Interviewer: How does an antibody grip a helical surface where alanine and leucine lie among charged and polar side chains, beside strands bearing hydrophobic ones? That is the problem posed by this ABM domain-containing protein.

The target sequence is: MYMVIRKYTRVRSVADAARRAKSGIGQILRQSPGFRSYYVLDGGDGVGVAVMIFEDRESASAANAKVLEFVQASLHDLDLGDPEIIAGEILVNIERDASSGMRCP

The starting antibody Fv is: VH: QVQLVQSGGEVKKPGASVKVSCKASGYNFTTGGMSWVRQAPGQGLEWMGWINNKSGATKYAQKVQGRVSMTIDTHTSTANMELRSLRSDDTAVYYCAKELYDKLGGGYLYFVLVWGQGTTVTVSS VL: DVVMTQSPLSLPVTLGQPASISCRSSQSLVNSDGDTGLSWFQQRPGQSPRRLIYKLSIQSSGVPDRFSGSGSGTDFTLKISRVEAEDVGVYYCMQTLQLPRTFGGGTKVEIK

The predicted pose of the binder on its target:
């Protein structure tokens, strides 16, 4: 599994950016082969972070290029600037056991 | 809309200079780079040079090295290309082409996003 | 400099039939991340170039599905699955792995 993190700083309204990302980028990602998960979080003080998870690097590369172009064409009025991008193979993936009746500490 | 709008066509005499402008709208101008490409009548595409839209660093094609200057004006979101000491074989349509880059690992990869409409430069006596 | 060799120079095509254009680079276009710096452009008569494909195989928005790109690190193909009349024009490959950027010589597509 492969993760792509895009960090933006000095975002005027992270909530507004996230809402527009959900409708536009969400559609792109749902149609992208190998797509798994998408998260956008508010880091405070004008920091917005987008996290994308894919089956493999090739899927991530193709989807990231389309997202970059969407931001340039459809989100330019938000003046998001260049993101810091961190991407890599997921080396550890631990999820809560969904088994019925089991509780974690 | 991401757009590149270029200055109008020009007729020049040999030995003169020409300056072609390329104004960007609908995107963050300081991301990526700009290539300049020309096309002589009935010919293919010829790369002339490249400028980094943030740093202003340039690389010129060897054929035009010493006669070309490329600059960026971030206040007006405009790239400029000047070609000096014009010759008849400089007659061409001149294009700007905006490049973006992709950086997922440690490597950058540039690709063309969009082309300007072209500027015809005619050099005749 | 990376030399891009494109073939054929002229490609007469029949409407509704498939067509292929070949491009070869003098060295690999794959970067350290495994991405390929190869794009395809269409230039209709009297117009500026239009991007069809970038990063080897990624189709641009608004480009019909009949256009596809494929290849290896040095050998590349643009395919048109069913040629339409609007596909007339000159097609170029371009490498953007390194400076200077370089183009193939072009392939003129005509309806026969």
């Amino acid at each position: 599994m492969y993760m792509v993190i895009r960090k933006y700083t000095r975002v005027r309204s992270v909530a507004d950016a996230a809402r527009r990302a959900k409708s536009g980028i969400g559609q792109i990602l749902r149609q992208s082969p190998g797509f798994r998960s998408y998260y956008v979080l508010d880091g405070g003080d004008g920091v917005g972070v987008a996290v994308m998870i894919f089956e493999d690097r090739e899927s991530a590369s193709a989807a990231n290029a389309k997202v970059l172009e969407f931001v340039q064409a459809s989100l330019h009025d938000l003046d998001l600037g260049d993101p810091e991008i961190i991407a890599g193979e997921i080396l550890v993936n631990i999820e809560r056991d969904a088994s019925s009746g089991m509780r974690c500490p | 809309q991401v757009q590149l709008v270029q200055s109008g066509g020009e007729v020049k005499k040999p030995g003169a200079s020409v300056k072609v402008s390329c104004k960007a709208s609908g995107y963050n101008f300081t991301t990526g780079g700009m290539s300049w490409v020309r096309q002589a009548p009935g010919q293919g595409l010829e790369w002339m040079g490249w400028i980094n839209n943030k740093s202003g660093a340039t690389k010129y094609a060897q054929k035009v090295q010493g006669r070309v200057s490329m600059t960026i004006d971030t206040h007006t979101s405009t790239a400029n290309m000047e070609l000096r000491s014009l010759r008849s074989d400089d007659t061409a349509v001149y294009y700007c082409a905006k490049e973006l880059y992709d950086k997922l690992g440690g490597g950058y990869l540039y690709f063309v996003l969009v082309w300007g409409q072209g500027t015809t430069v005619t050099v005749s006596s | 400099d990376v030399v891009m060799t494109q073939s054929p120079l002229s490609l007469p095509v029949t409407l509704g039939q498939p067509a292929s254009i070949s491009c070869r680079s003098s060295q690999s276009l794959v970067n350290s991340d495994g991405d390929t710096g190869l794009s395809w452009f269409q230039q209709r008569p009297g117009q500026s170039p239009r991007r069809l494909i970038y990063k080897l195989s990624i189709q641009s928005s608004g480009v019909p599905d009949r256009f596809s790109g494929s290849g290896s690190g040095t050998d590349f193909t643009l395919k048109i699955s069913r040629v339409e009349a609007e596909d007339v024009g000159v097609y170029y490959c371009m490498q953007t792995l390194q400076l200077p950027r370089t183009f193939g010589g072009g392939t003129k597509v005509e309806i026969k």

Designer: It has to cover nonpolar surface while finding partners for the polar groups it takes out of water. Every structure and outcome here is a computed prediction, with no binding measurement behind it. H: and L: mark the antibody's heavy and light chains, unprefixed residues belong to the target, and numbering is sequential along each chain. Each candidate is built on and compared with the best design so far, the reference.

Interviewer: What happens with lysine in place of H:Thr31 and threonine in place of L:Asp35?

Designer: H:Thr31 rests against Asp82, while L:Asp35 forms a salt bridge with Arg57 and a hydrogen bond with Ser61. This candidate is predicted to bind far worse. It has no reliable placement on the target, so blaming the loss of the aspartate's charge is only an inference.

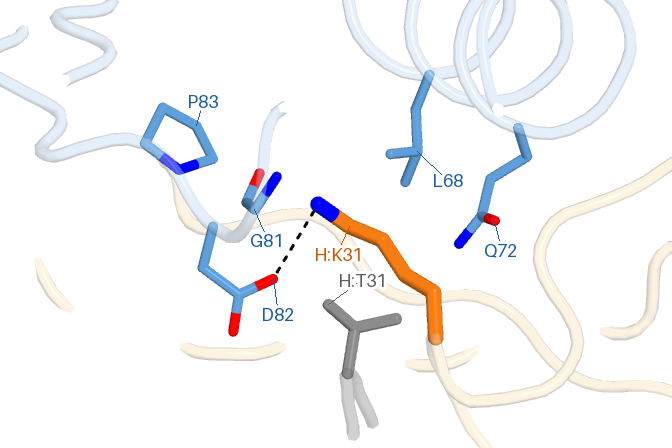
Lysine (orange) in place of H:Thr31 (gray), with target residues including Gln72 and Asp82 in blue. In every panel, a dashed line is a polar contact in that particular model; the description keeps to bonds found in a majority of the models.

Interviewer: And tyrosine in place of H:Asp102, with tryptophan in place of H:Leu113?

Designer: The aspartate hydrogen-bonds to Asn64, and the leucine contacts Glu69. The pair is predicted to bind far better and becomes the reference. Tyrosine lies against Ala65, Leu68 and Glu69, hydrogen-bonding to that glutamate, while tryptophan spans Glu69, Gln72 and Ala73. The rings probably help by covering more helix, though neither can be credited alone.

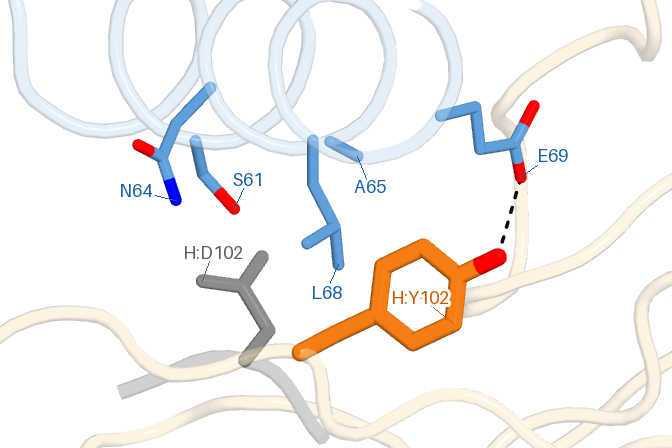
Tyrosine in place of H:Asp102, with Asn64, Ala65, Leu68 and Glu69.

Interviewer: What about isoleucine in place of H:Leu100 and leucine in place of L:Asp33?

Designer: H:Leu100 sits against Leu68 and Gln72, and L:Asp33 has a backbone hydrogen bond with Arg57. Predicted binding is far worse. Isoleucine only grazes Glu69, and the new leucine scarcely reaches Arg57. Branching nearer the backbone may spoil the first fit, and removing a negative charge near arginine may add to the cost.

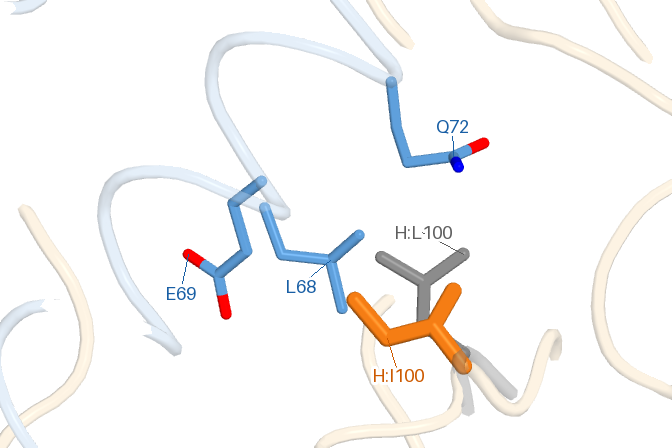
Isoleucine in place of H:Leu100, with Leu68, Glu69 and Gln72.

Interviewer: Suppose there is phenylalanine in place of H:Tyr27, asparagine in place of H:Thr31 and aspartate in place of H:Asn52.

Designer: In the reference, H:Tyr27 brushes Gln72 and His76, H:Thr31 hydrogen-bonds to Gln72, and H:Asn52 makes no lasting contact. The candidate is predicted to bind better, so all three carry forward. Phenylalanine brushes the same residues, asparagine lightly touches Leu68, Gln72 and Asp82, and aspartate finds no regular partner. These contacts don't explain the gain.

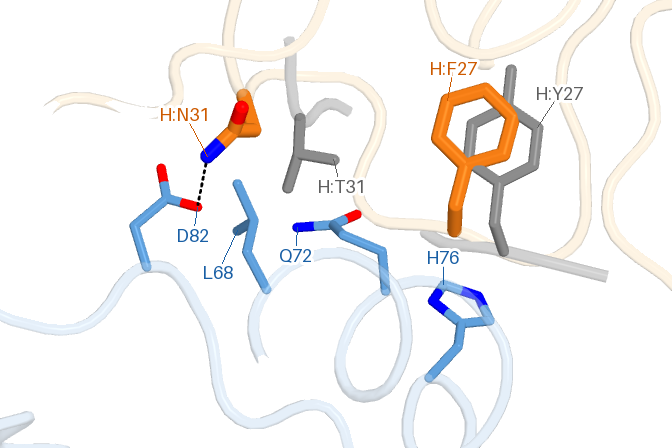
Asparagine in place of H:Thr31 and phenylalanine in place of H:Tyr27, with Gln72, His76 and Asp82.

Interviewer: How about lysine in place of H:Asn28, leucine in place of L:Asp35 and arginine in place of L:Tyr54?

Designer: H:Asn28 skims Gln72 and His76, L:Asp35 holds Arg57 and Ser61, and the framework residue L:Tyr54 covers Ala65. The prediction is for far worse binding, with no dependable pose. Removing an acid while adding positive charges may suit the surface around Arg57 poorly.

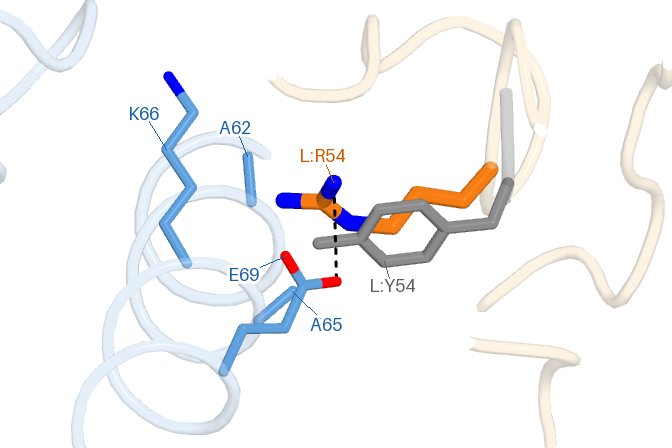
Arginine in place of L:Tyr54, with Ala62, Ala65, Lys66 and Glu69.

Interviewer: What comes of isoleucine in place of H:Leu104 and valine in place of L:Asp35?

Designer: H:Leu104, in the CDR-H3 loop, bridges strand residues Val4 and Ala87 and the helix at Ala60, Ser61 and Asn64. L:Asp35 still pairs with Arg57 and Ser61. This one is predicted to bind far worse. Isoleucine gains Ile85 but leaves Ala60 and Ser61, and valine makes no stable contact. The missing salt bridge is a likely contributor.

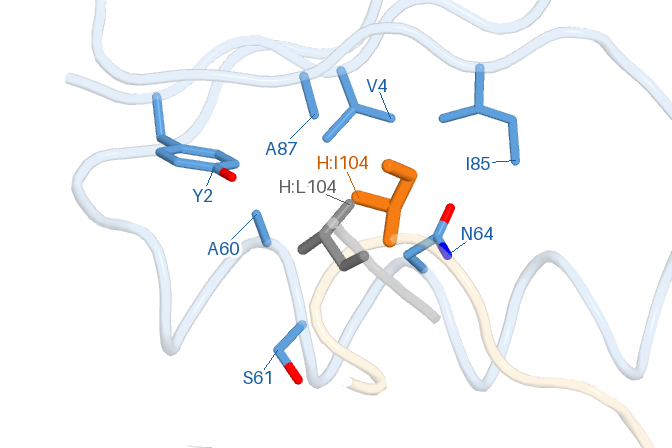
Isoleucine in place of H:Leu104, with Val4, Asn64, Ile85 and Ala87.

Interviewer: And arginine in place of H:Tyr101, by itself?

Designer: That tyrosine only grazes Leu68. With arginine the design is predicted to bind better, and it becomes the reference. Arginine touches Leu68 just as lightly, so the gain belongs to this substitution but has no evident explanation in its contacts.

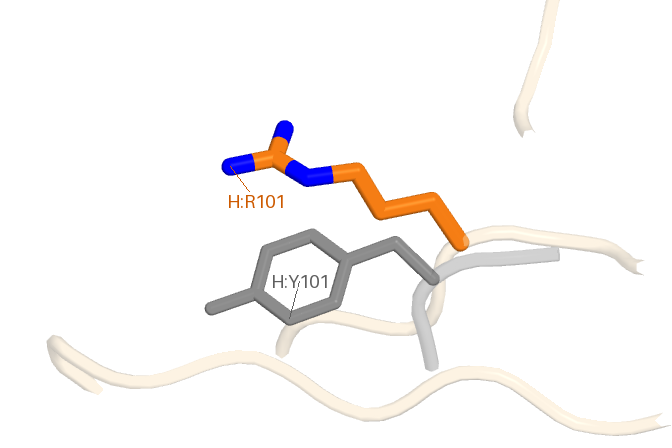
Arginine in place of H:Tyr101, with no target residue near enough to draw.

Interviewer: What does phenylalanine in place of H:Tyr102 do?

Designer: The tyrosine now hydrogen-bonds to the side chain and backbone of Ser61 and lies over Asn64, Ala65 and Leu68. Predicted binding is about the same, and the reference stands. Phenylalanine rests on the same residues without the hydrogen bonds, suggesting that the ring matters more than its hydroxyl.

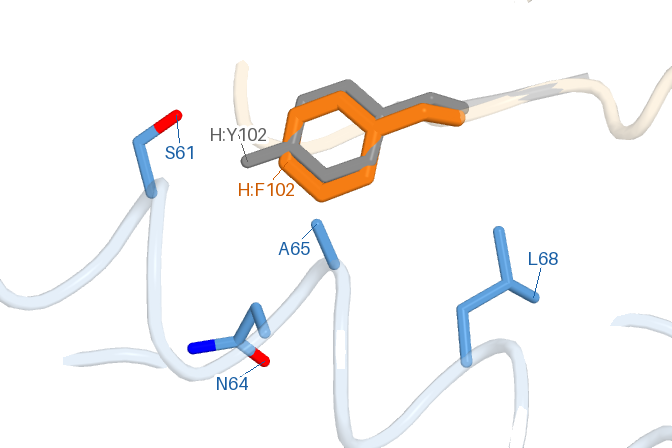
Phenylalanine in place of H:Tyr102, with Ser61, Asn64, Ala65 and Leu68.

Interviewer: And asparagine in place of L:Asp35?

Designer: The aspartate has its salt bridge to Arg57 and hydrogen bond to Ser61. The amide version is predicted to bind worse. Asparagine makes only glancing contact with either, and H:Tyr102 shifts its hydrogen bonding from Ser61 to Glu69. Since the shape hardly changes, this lone substitution points to the negative charge as what counts.

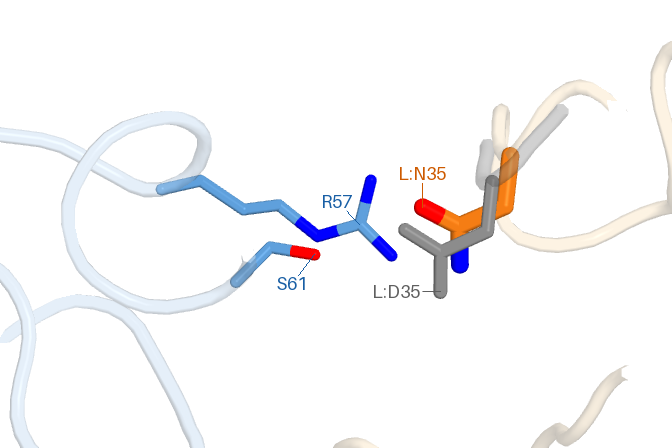
Asparagine in place of L:Asp35, with Arg57 and Ser61.

Interviewer: What about glutamine in place of H:Gly26 and tyrosine in place of L:Ile58?

Designer: The glycine skims Gln72, Ala73 and His76, and the isoleucine sits on Ala62. Binding is predicted to be worse. Glutamine remains peripheral, while tyrosine spreads over Ser61, Ala62 and Ala65, hydrogen-bonding to Ser61 and the Ala62 backbone. The added contacts leave the decline unexplained.

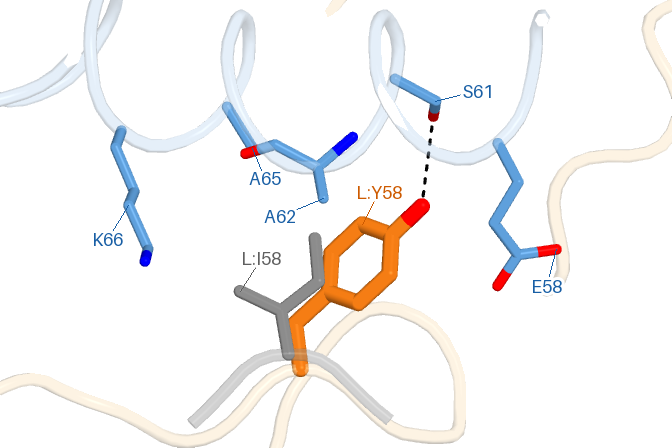
Tyrosine in place of L:Ile58, with Ser61, Ala62 and Ala65.

Interviewer: Take asparagine in place of H:Tyr102 and alanine in place of H:Leu104.

Designer: The tyrosine engages Ser61, Asn64, Ala65 and Leu68, and the leucine nestles among Val4, Arg57, Ser61, Asn64 and Ala87. The resulting candidate is predicted to bind worse. Asparagine keeps only Leu68, and alanine has no persistent contact. Both smaller side chains probably leave useful surface uncovered.

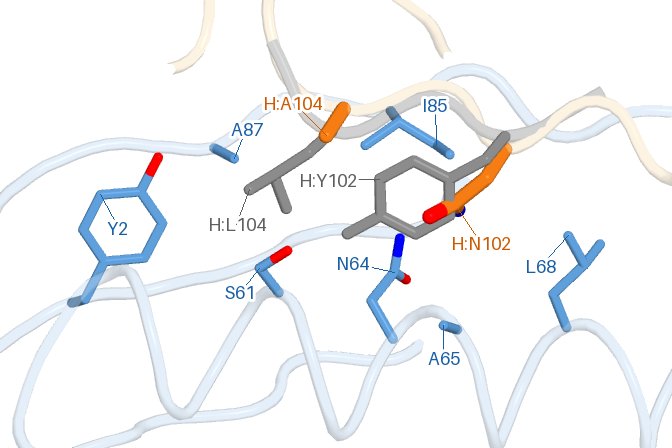
Asparagine in place of H:Tyr102 and alanine in place of H:Leu104, with Ser61, Asn64, Leu68 and Ala87.

Interviewer: How do histidine in place of H:Lys103 and serine in place of L:Gln59 fare?

Designer: The lysine makes a backbone hydrogen bond to Asn64 and leans on Ile85, while the glutamine has no regular target partner. Predicted binding is essentially unchanged, and neither is kept. Histidine preserves the lysine's interactions, which apparently don't require that particular side chain, and serine stays uninvolved.

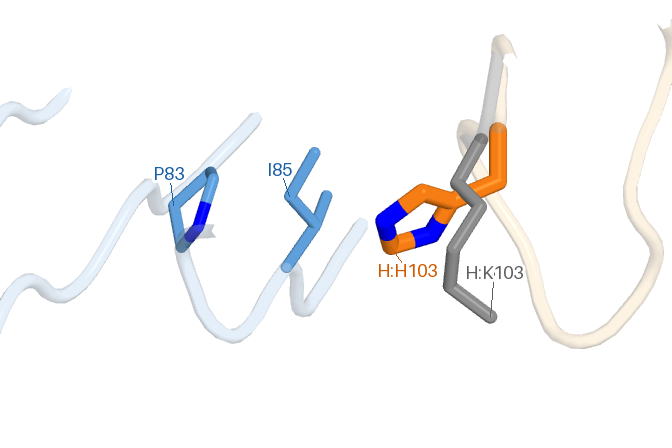
Histidine in place of H:Lys103, with Pro83 and Ile85.

Interviewer: What of threonine in place of H:Tyr102, glutamine in place of L:Tyr54 and phenylalanine in place of L:Ile58?

Designer: H:Tyr102 follows the helix from Ser61 to Leu68, L:Tyr54 covers Ala65, and L:Ile58 covers Ala62. This combination is predicted to bind far worse. Threonine merely brushes Leu68, glutamine hydrogen-bonds to Glu69, and phenylalanine meets Ser61 and Ala62. Losing both rings around Ala65 plausibly outweighs those additions.

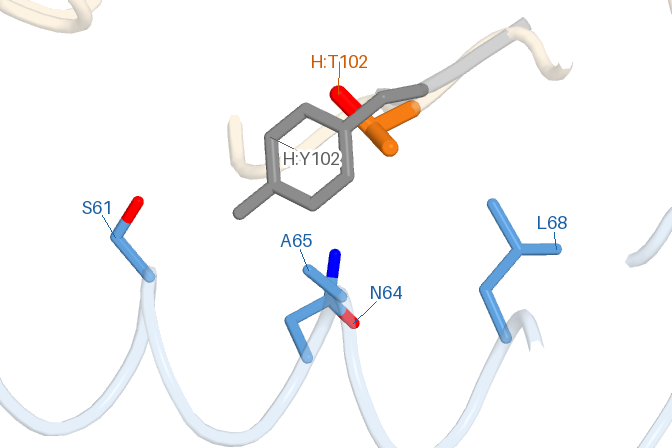
Threonine in place of H:Tyr102, with Ser61, Asn64, Ala65 and Leu68.

Interviewer: And valine in place of H:Leu100, with histidine in place of H:Phe111?

Designer: The leucine now contacts Leu68 and Glu69, and the phenylalanine lies against Glu69. Worse binding is predicted. Valine falls almost out of reach, while histidine and H:Trp113 each gain a hydrogen bond to Glu69. Such bonds compete with water and may not repay the lost nonpolar contact.

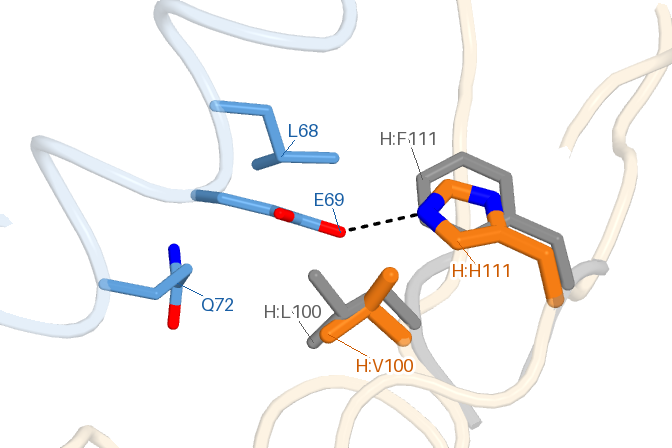
Valine in place of H:Leu100 and histidine in place of H:Phe111, with Leu68, Glu69 and Gln72.

Interviewer: What happens with proline in place of H:Leu104 and lysine in place of L:Tyr54?

Designer: The leucine sits between the helix and Val4 and Ala87, and the tyrosine rests on Ala65. The candidate is predicted to bind far worse, and no trustworthy arrangement emerges. Proline could distort the loop, and lysine could put charge against a nonpolar spot, but both ideas are conjecture.

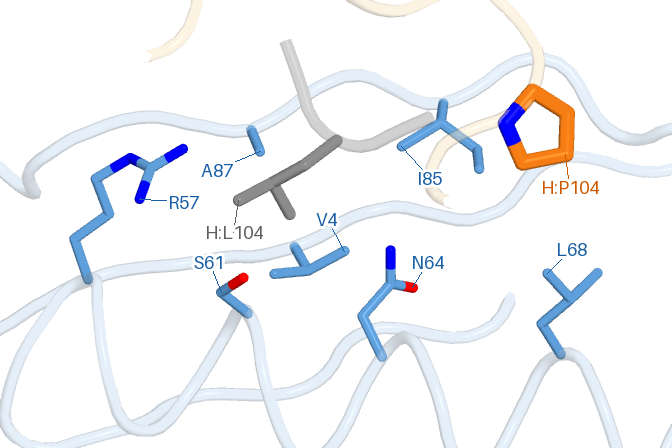
Proline in place of H:Leu104, overlaid on the reference's pose, with Val4, Ser61, Asn64 and Ala87.

Interviewer: Consider leucine in place of H:Asn31, tryptophan in place of H:Tyr102 and asparagine in place of L:Tyr54.

Designer: H:Asn31 now touches Gln72 and hydrogen-bonds to Asp82. Both tyrosines contact Ala65, with H:Tyr102 also bonded to Ser61. Predicted binding comes out far worse. Leucine meets Gln72 and Gly81 without the Asp82 bond, tryptophan covers the same stretch of helix as before, and asparagine loses hold of the target. With a ring still present at H:102, the other substitutions may be more to blame, though tryptophan's bulk could contribute.

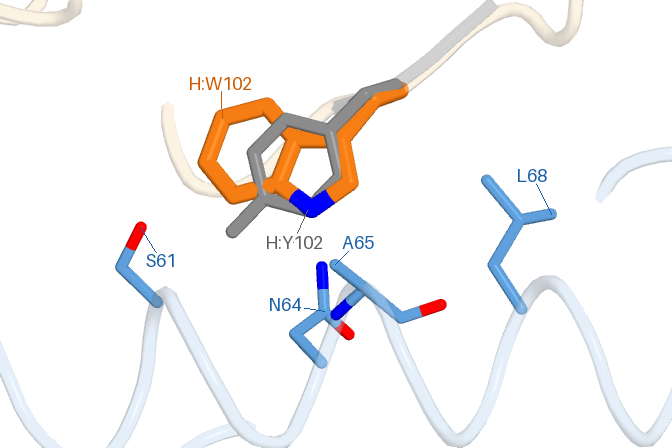
Tryptophan in place of H:Tyr102, with Ser61, Asn64, Ala65 and Leu68.

Interviewer: And tyrosine in place of H:Phe27, with isoleucine in place of H:Leu104?

Designer: The phenylalanine skims Gln72, Ala73 and His76, and the leucine touches Val4, Arg57, Ser61, Asn64 and Ala87. This pair is predicted to bind worse. Tyrosine keeps the same faint contacts, isoleucine gains Ala60 but loses Arg57 and Ala87, and H:Asn28 loses a hydrogen bond to Gln72. Leucine's shape may bridge helix and strand better, but the tyrosine also undoes part of an earlier favorable set.

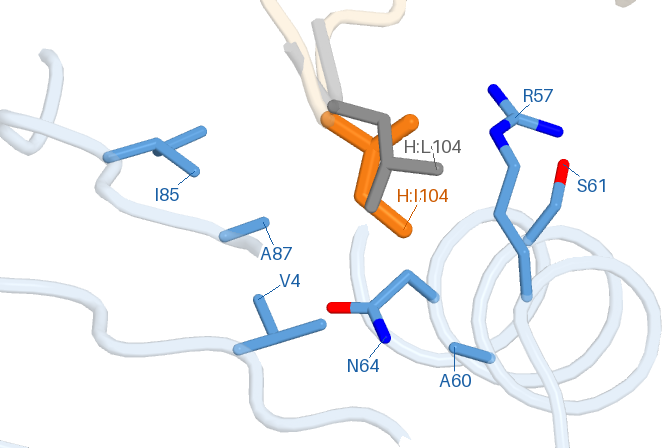
Isoleucine in place of H:Leu104, with Val4, Arg57, Ala60 and Ala87.

Interviewer: Which design comes out best overall?

Designer: It has phenylalanine in place of H:Tyr27, asparagine in place of H:Thr31, aspartate in place of H:Asn52, arginine in place of H:Tyr101, tyrosine in place of H:Asp102 and tryptophan in place of H:Leu113, with the light chain unchanged. It is predicted to bind far better than the start, through a confidently modelled interface.

Its sequence is: VH: QVQLVQSGGEVKKPGASVKVSCKASGFNFTNGGMSWVRQAPGQGLEWMGWIDNKSGATKYAQKVQGRVSMTIDTHTSTANMELRSLRSDDTAVYYCAKELRYKLGGGYLYFVWVWGQGTTVTVSS VL: DVVMTQSPLSLPVTLGQPASISCRSSQSLVNSDGDTGLSWFQQRPGQSPRRLIYKLSIQSSGVPDRFSGSGSGTDFTLKISRVEAEDVGVYYCMQTLQLPRTFGGGTKVEIK

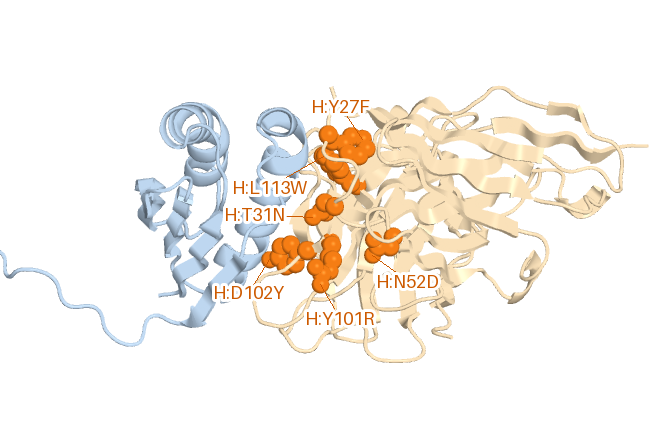
The whole final complex, with the target pale blue, the binder pale orange and side chains that differ from the start as orange spheres.

Interviewer: So what does this target want from a binder?

Designer: The predictions favor aromatic cover along the helix and an acid facing Arg57. That means tyrosine or phenylalanine at H:102 over Ala65 and Leu68, tryptophan at H:113 across Glu69, Gln72 and Ala73, and aspartate at L:35. They also prefer arginine to tyrosine at H:101, for unclear reasons. Polar links surround this core, from H:Asn28 to Gln72, H:Asn31 to Asp82 and L:Arg51 to Glu69.

On the less direct evidence of combined substitutions, they favor leucine at H:100 and H:104 and tyrosine at L:54. They argue against shortening or rebranching those leucines, removing the rings around Ala65, or neutralizing L:Asp35. Extra hydrogen bonds are no assurance of better predicted binding here, especially when they come at the expense of close nonpolar contact.